The target is a DUF1579 domain-containing protein from Sphingomonadales.

Target sequence: MINRVRKGIWLAAALVAVSGCAGRAEVRAGPPGAGCTDPVYRQLDFKIGEFKVTGIGGAPAGESKVEAVLGGCMLLEQWRGAISGYGRAHMFYDKSDRLWRLIFVTDDGETMYLSGQFEGSALVLTGENDIDSFVGLHRMSFSPLADGGNRQLWELSIDKGATWKVIHDGTYRRVVGR

Starting minibinder sequence: DDDSASSLGYGGFERFYRRNFSSRFIDSDDDESEDERNKRMEDFFKKFNVTPDLQDLFYEIVKLKKK

In silico complex, binder last:
């Protein structure tokens, strides 16, 4: 008796109470993740926005759009080169390894994988890569600028870090209202 | 269109190379002398305002591809 009454009440309660969603028109996602709100996840937020990018001497390099996604757990960059092609970067803090990571892919399949840490106000990332025939140890540094923009310095070492050459030194200037 | 290459951003040098330079100066050409290739490279560096560091990297890329 008791088990049948409990089961009947349980079944009726499940159909009535939780099925308050019976009026839903759309499939609901499961409960949202907690997101990433700890201060370490905000360290790269100076890259969020839309920017025009120039290189040494003010030459146009491209455009960048960066958005926070996954509740602040990742930054997604869309790159549009003035001369080069298009690309996407995923920039995120890997909490398991306690490292920042960057994964870049172009619209012709070039790829770059970098990892590293903040050194003062700059994120310094390194990794062995073969991209655009630049084979060797890559170093990419991001730092905020006083005007609300940021700097990207991209370097290559072909002697395992003994000497460095600059591939790109980009100045990101924020597009007003974006 | 802006032809300057003093900053190429996130790469795309092979695409940039193909678009702006019909010869394959990075790939070896058996009938091209080293002087002829170096002149093509110097003309390219001048046309696109290529920085000294990037010029050094281009020369190293050419050496590696000849191996």
């Amino acid at each position: 008796m008791i088990n049948r009454v409990r089961k009947g009440i349980w079944l009726a309660a499940a159909l009535v109470a939780v099925s308050g969603c019976a009026g839903r028109a759309e499939v609901r996602a499961g409960p949202p993740g907690a997101g990433c709100t700890d201060p370490v996840y905000r360290q790269l937020d100076f890259k969020i926005g839309e920017f025009k990018v120039t290189g040494i001497g003010g030459a146009p390099a491209g455009e960048s759009k960066v958005e926070a996604v996954l509740g602040g757990c990742m930054l997604l960059e869309q790159w549009r080169g003035a001369i080069s092609g298009y690309g996407r970067a995923h920039m995120f803090y890997d909490k398991s390894d306690r490292l920042w990571r960057l994964i870049f892919v172009t619209d012709d399949g070039e790829t770059m994988y970098l990892s590293g840490q903040f050194e003062g106000s700059a994120l310094v990332l390194t990794g062995e890569n073969d991209i655009d025939s630049f084979v060797g140890l890559h170093r990419m540094s991001f730092s905020p600028l006083a005007d609300g923009g940021n700097r990207q310095l991209w370097e290559l070492s072909i002697d395992k870090g003994a000497t460095w050459k600059v591939i790109h030194d980009g100045t990101y200037r924020r597009v007003v209202g974006r | 269109d802006d032809d300057s290459a003093s900053s190429l951003g996130y790469g795309g040098f092979e695409r940039f190379y193909r678009r702006n330079f019909s010869s394959r100066f990075i790939d070896s050409d058996d009938d091209e002398s080293e002087d002829e290739r170096n002149k093509r490279m110097e003309d390219f560096f001048k046309k696109f305002n290529v920085t000294p560091d990037l010029q050094d990297l281009f020369y190293e890329i050419v050496k590696l591809k000849k191996k």

All structures and changes in binding described here came from calculation, not from experiment.

## Variant 1: p.Glu60Met

Glu60, in the binder's third helix, rested against target Ile158. Replacing it with methionine was predicted to diminish binding. Met60 kept that contact and gained no other, while binder Gly11 lost its backbone hydrogen bond to target Ser84. The local contacts did not explain the decline, and the starting design remained the template.

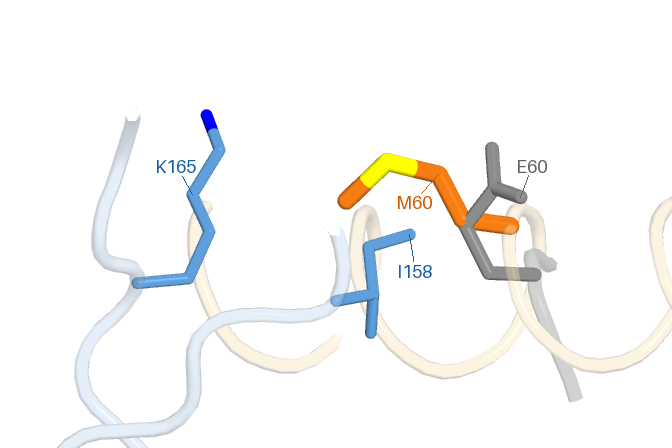
p.Glu60Met beside target Ile158 and Lys165, with the old side chain in gray, the new one in orange and target residues in blue. In every panel, a dashed line is a polar contact in that particular model; the text goes by what most predictions agree on, which may be fewer bonds.

## Variant 2: p.Arg15Glu

In the binder's first helix, Arg15 formed salt bridges with target Asp107 and Asp108. The calculation strongly disfavored glutamate here. No reliable binding arrangement emerged, probably because the charge reversal turned attraction to this acidic loop into repulsion. Arg15 was retained.

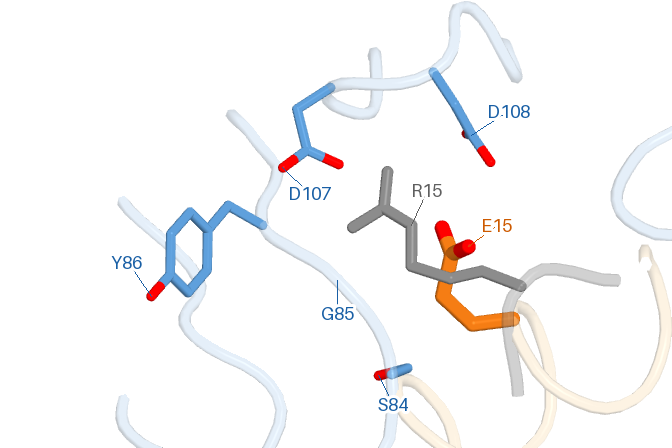
p.Arg15Glu overlaid on the template's pose, near target Ser84, Asp107 and Asp108.

## Variant 3: p.Gly12Leu

Gly12, at the start of the same helix, made a backbone hydrogen bond to target Asp132. Predicted binding was far weaker with leucine. The complex could not be modelled with confidence, so the cause was uncertain, but a bulky side chain may have obstructed the backbone's close approach. Glycine stayed.

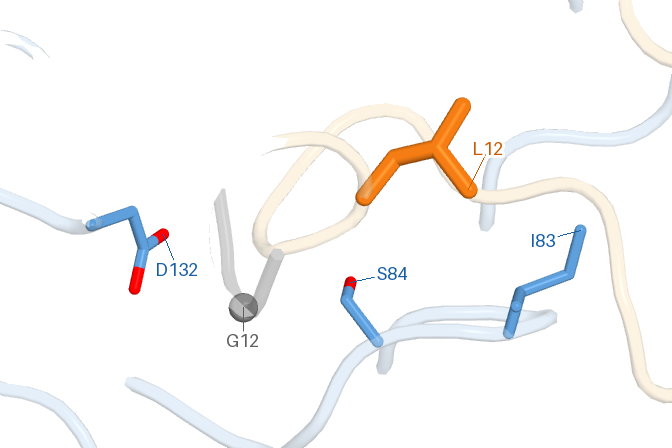
p.Gly12Leu superimposed on the template's pose, with target Ile83, Ser84 and Asp132.

## Variant 4: p.Ser7Ala

Ser7 lay in the binder's N-terminal loop, against target Ala61. Alanine was predicted to be tolerated, with little change in binding. Ala7 only grazed target Ile83. Elsewhere, binder Thr51 met target Ile56, and binder Gly11 lost its bond to target Ser84. The serine hydroxyl seemed dispensable in this template, which was left as it was.

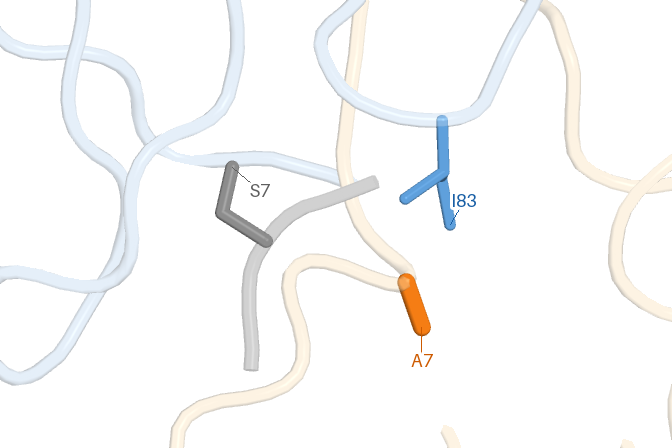
p.Ser7Ala near target Ile83, with the old binder overlaid on the new pose.

## Variant 5: p.Ser6Asp

The neighboring Ser6 brushed target Ile56 and Ala59. With aspartate, predicted binding was essentially unchanged. Asp6 remained marginal, also skimming target Gly57, which probably left room for its charge to stay solvated. Binder Glu14 moved against the like-charged target Asp132. The bond from binder Gly11 to target Ser84 again vanished without a net penalty, so its loss was an unlikely explanation for variant 1. The substitution was not adopted.

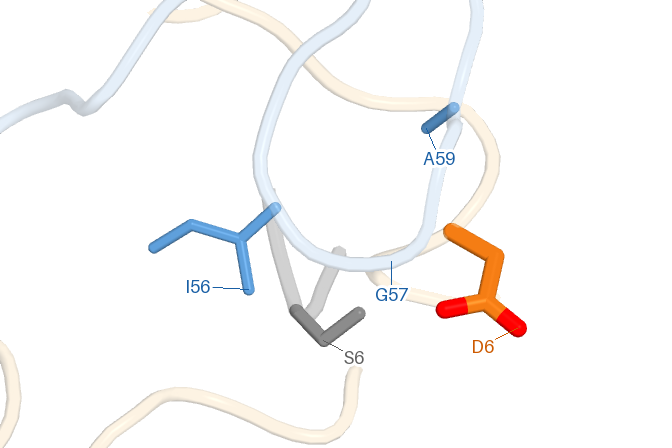
p.Ser6Asp by target Ile56, Gly57 and Ala59, with the old binder placed on the new pose.

## Variant 6: p.Gly11Arg and p.Asp56Glu

Gly11, just before the binder's first helix, hydrogen-bonded through its backbone to target Ser84, while Asp56 in the third helix paired with target Lys165. Together, the substitutions were predicted to be severely damaging. There was no dependable pose to inspect, and this variant alone could not assign the blame. Neither was kept.

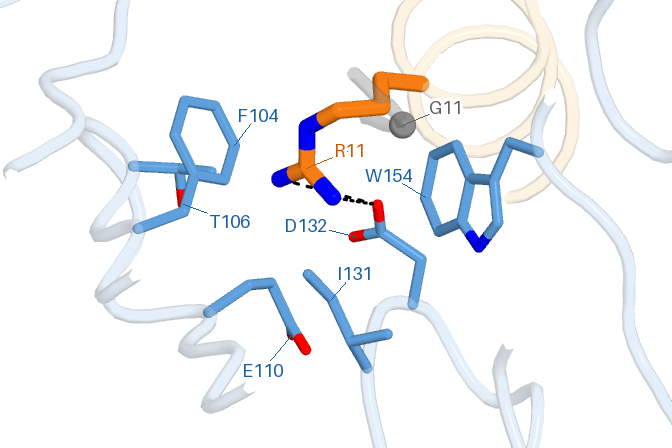
p.Gly11Arg among target Phe104, Thr106, Glu110, Ile131, Asp132 and Trp154.

## Variant 7: p.Gly11Arg

Here arginine replaced Gly11, the backbone partner of target Ser84, with binder Asp56 left intact. Predicted binding again fell sharply. The pose was once more uncertain, showing that this substitution sufficed for the loss and leaving the effect of p.Asp56Glu unknown. The loop may have needed glycine's small size or its access to unusual backbone angles. The template did not change.

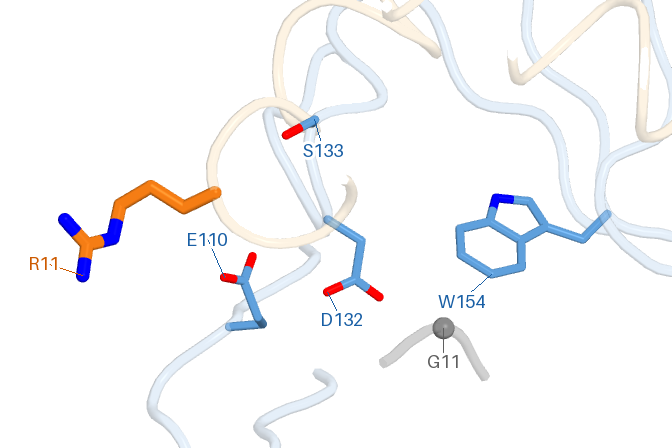
p.Gly11Arg laid over the template's pose, near target Glu110, Asp132, Ser133 and Trp154.

## Variant 8: p.Asp3Ile and p.Ser4Asn

Near the binder's N-terminus, Asp3 made glancing contact with target Ile83, and Ser4 with target Ala59 and Ile83. The pair of substitutions was predicted to boost binding. Ile3 packed against target Ile83, while Asn4 stayed as peripheral as serine had been. Binder Ser6 also settled onto target Gly55 and Ile56, and binder Ser7 onto target Ile83. Better cover for this hydrophobic loop residue was a plausible reason, although the substitutions could not be separated here. Both entered the template.

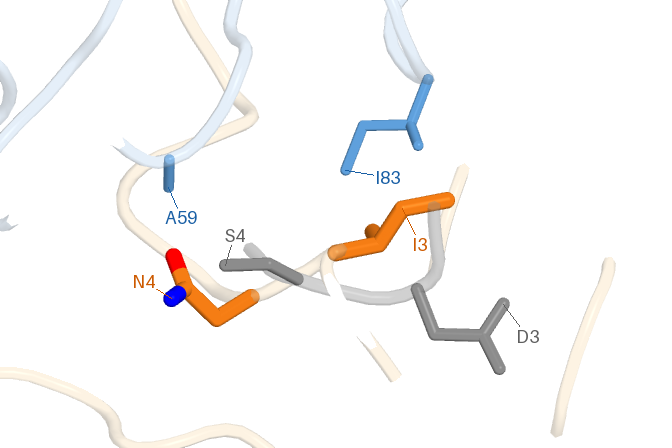
p.Asp3Ile and p.Ser4Asn alongside target Ala59 and Ile83.

## Variant 9: p.Leu64Lys

Leu64, late in the binder's third helix, had no consistent contact with the target. Lysine was disfavored by the calculation. Lys64 did reach target Ile158, packing against it and hydrogen-bonding to its backbone, and binder Arg24 gained a salt bridge to target Asp130. However, binder Ser6 left target Gly55 and Ile56, and binder Ser7 lost a hydrogen bond to the backbone of target Pro60. These distant losses may have outweighed the gains, so leucine was kept.

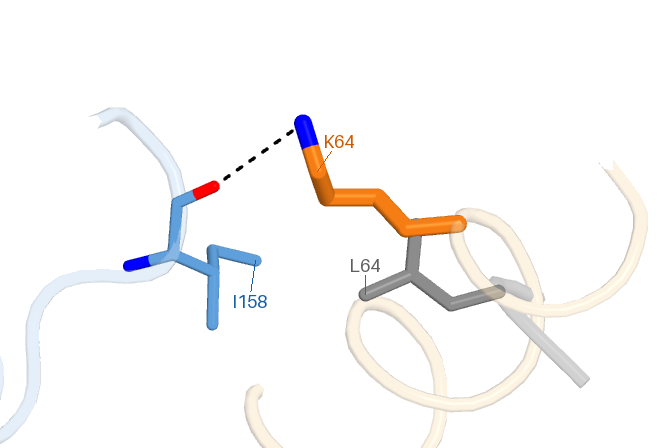
p.Leu64Lys next to target Ile158.

## Variant 10: p.Ser7Gln and p.Leu57Val

Binder Ser7 bonded to the backbone of target Pro60 and touched target Ile83. Leu57, in the binder's third helix, lay against target Leu156 and Lys165. This combination was predicted to diminish binding greatly. Gln7 preserved serine's contacts and added packing on target Ala59 and Pro60. Val57 kept target Lys165 but exchanged Leu156 for Phe134 and Ile167, and binder Asp53 lost its hydrogen bond to the backbone of target Val166. The shorter, branched valine may have unseated the helix, but neither substitution was tested alone. Both were dropped.

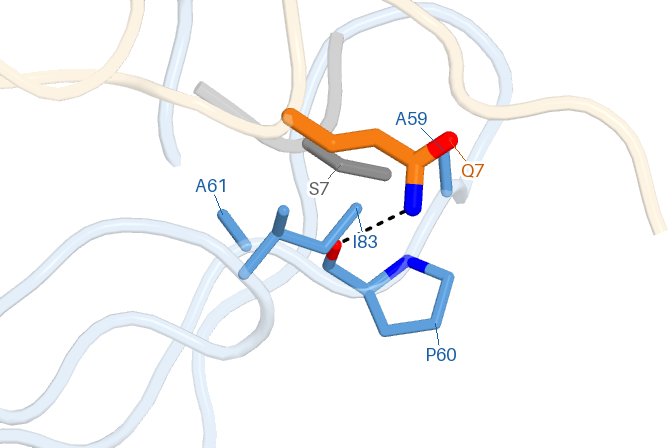
p.Ser7Gln with target Ala59, Pro60, Ala61 and Ile83.

## Variant 11: p.Tyr10Phe

From the binder's N-terminal loop, Tyr10 hydrogen-bonded to target Glu77 and nestled among target Glu77, Trp79, Phe104, Met140 and Gln152. Predicted binding was weaker with phenylalanine. Lacking the hydroxyl, the ring lost the hydrogen bond and its packing on target Glu77 and Trp79, while picking up target Met112. Binder Ser6 and Ser7 also shifted partners. In this template, the hydroxyl may have helped seat the ring and its loop. Tyrosine stayed.

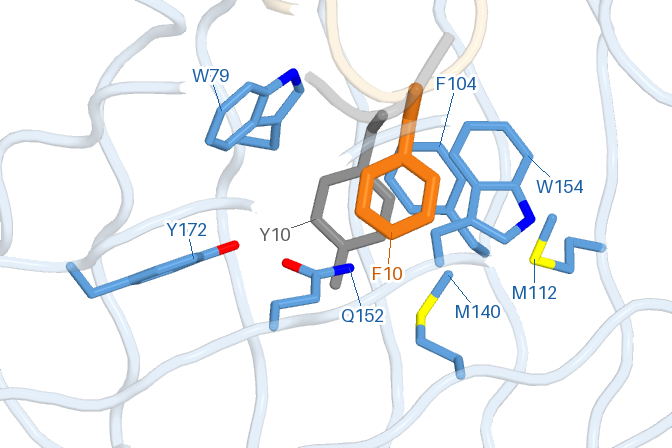
p.Tyr10Phe surrounded by target residues including Trp79, Phe104, Met112, Met140 and Gln152.

## Variant 12: p.Ile3Asp

This substitution restored aspartate in place of binder Ile3, which packed on target Ile83, while keeping binder Asn4. The reversion was predicted to be damaging. Asp3 scarcely reached target Ile83, and binder Ser6 slipped off target Gly55 and Ile56. This supported a contribution from isoleucine to the gain in variant 8, probably through hydrophobic packing that a carboxylate could not supply. Ile3 remained in the template.

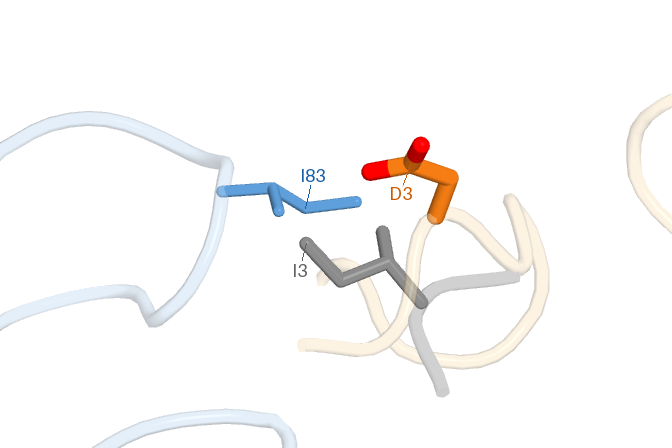
p.Ile3Asp beside target Ile83.

## Variant 13: p.Glu14Gln

Glu14, in the binder's first helix, lay against target Asp132 and Ser133, hydrogen-bonding to the former through its backbone and also to the latter. The calculation favored glutamine. Gln14 instead packed against target Glu110 and Trp154, and binder Phe13 gained target Leu156 and Ile167, although binder Gly12 lost its bond to target Asp132. Removing a negative charge near target Asp132 and Glu110 probably let the helix settle closer to the hydrophobic strand surface. This variant became the template.

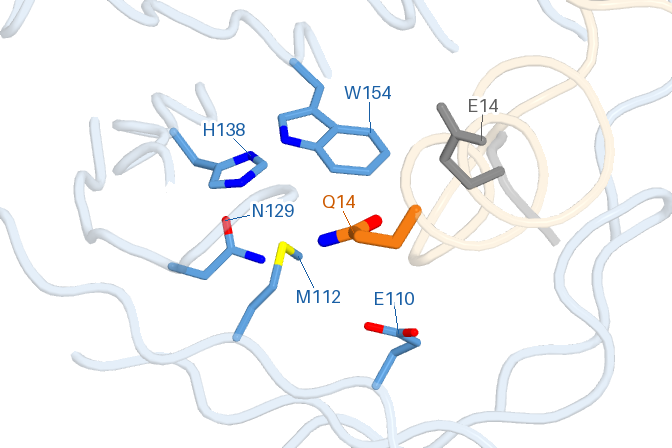
p.Glu14Gln near target Glu110, Met112, Asn129, His138 and Trp154, with the old binder superimposed on the new pose.

## Variant 14: p.Tyr10Phe

With Gln14 in the template, binder Tyr10 still hydrogen-bonded to target Glu77 and filled the same pocket, and its backbone bonded to target Ser84. This time phenylalanine was predicted to be tolerated, leaving binding about level. Phe10 lost the hydrogen bond to target Glu77 but, unlike in variant 11, stayed packed against target Glu77 and Trp79. It also reached target Leu102 and kept the backbone bond. The hydroxyl apparently mattered less when the ring stayed seated without it. With no gain, Tyr10 was retained.

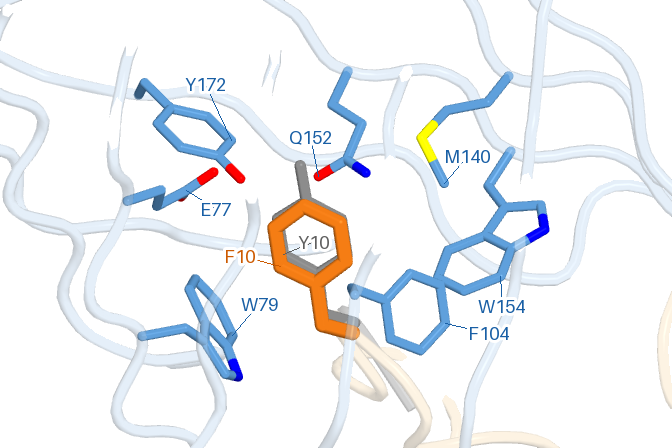
p.Tyr10Phe among target residues including Glu77, Trp79, Phe104 and Met140.

## Variant 15: p.Lys65Leu

Near the end of the binder's third helix, Lys65 touched target Phe134 and hydrogen-bonded to target Ser133 and the backbone of target Asp132. Leucine was predicted to be advantageous. Leu65 gave up those bonds and packed against target Ser133 and Phe134. Binder Tyr17 traded its hydrogen bond to target Asp132 for contact with target Phe134, and binder Arg18 switched its salt bridge from target Asp108 to Asp132. Nonpolar cover for the phenylalanine probably offered more than lysine's exposed hydrogen bonds. The substitution was carried forward.

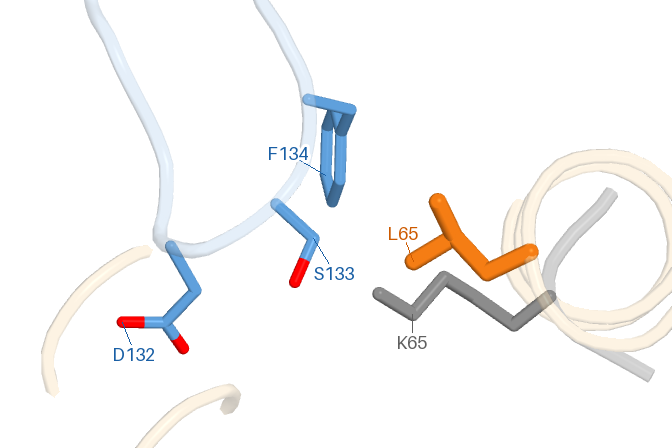
p.Lys65Leu by target Asp132, Ser133 and Phe134.

## Variant 16: p.Arg18Lys and p.Glu60Ser

Binder Arg18 formed salt bridges with target Glu110 and Asp132, whereas binder Glu60 now only skirted target Ile158, Thr163 and Lys165. Changing both made little difference to predicted binding. Lys18 kept the salt bridge to target Glu110 and merely rested against Asp132, while Ser60 grazed target Ile158. Preserving the positive charge at one site and trimming a marginal side chain at the other probably cost little, though offsetting effects could not be excluded. Neither was adopted.

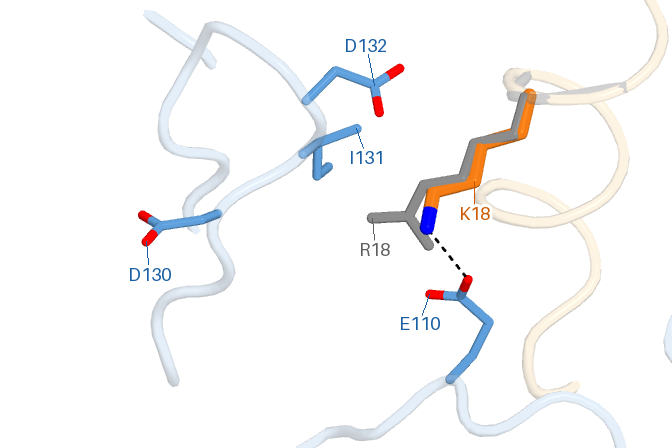
p.Arg18Lys near target Glu110, Asp130, Ile131 and Asp132.

## The final design

Variant 15 was the best overall, combining p.Asp3Ile, p.Ser4Asn, p.Glu14Gln and p.Lys65Leu. Its interface was modelled with confidence, and its predicted binding was much stronger than that of the starting design.

Final sequence: DDINASSLGYGGFQRFYRRNFSSRFIDSDDDESEDERNKRMEDFFKKFNVTPDLQDLFYEIVKLLKK

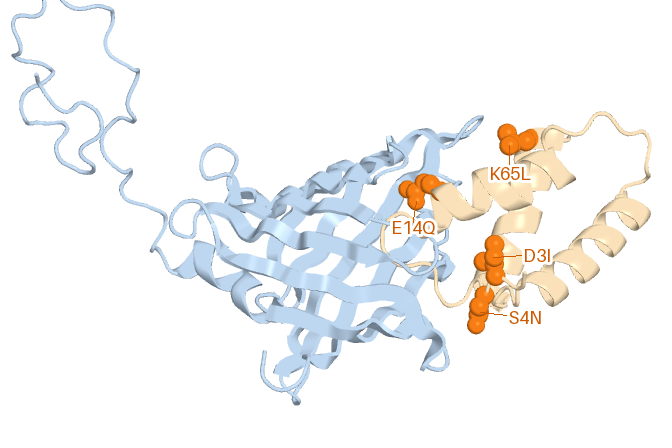
The whole final complex, with the target in pale blue, the binder in pale orange and side chains that differ from the start as orange spheres.

## What the predictions favored

The predictions favored an aromatic ring at binder position 10, in the pocket lined by target Trp79, Leu102, Phe104, Met112 and Met140. Tyrosine, which also bonded to target Glu77, was the safer choice, since phenylalanine matched it in only one template. Hydrophobic side chains were preferred at binder position 3, against target Ile83, and position 65, against target Phe134. Binder Phe13, Tyr17, Leu57 and Ile61 covered the neighboring surface of target Ile131, Phe134, Trp154, Leu156 and Ile167, though none was varied alone.

Facing target Asp107, Asp108, Glu110 and Asp132, the calculations favored arginine at binder position 15 and neutral glutamine at 14. Position 18 accepted either arginine or, in a paired change, lysine. Binder Asp53 and Asp56 held the target strand at Lys165 and Val166, but their individual importance was not established.

The predictions argued against bulky replacements for binder Gly11 and Gly12, acidic residues at positions 3, 14 and 15, and combining Gln7 with Val57. Methionine at position 60 and lysine at 64 were also disfavored, although both touched target Ile158, so an added or preserved contact was not in itself a sign of stronger predicted binding.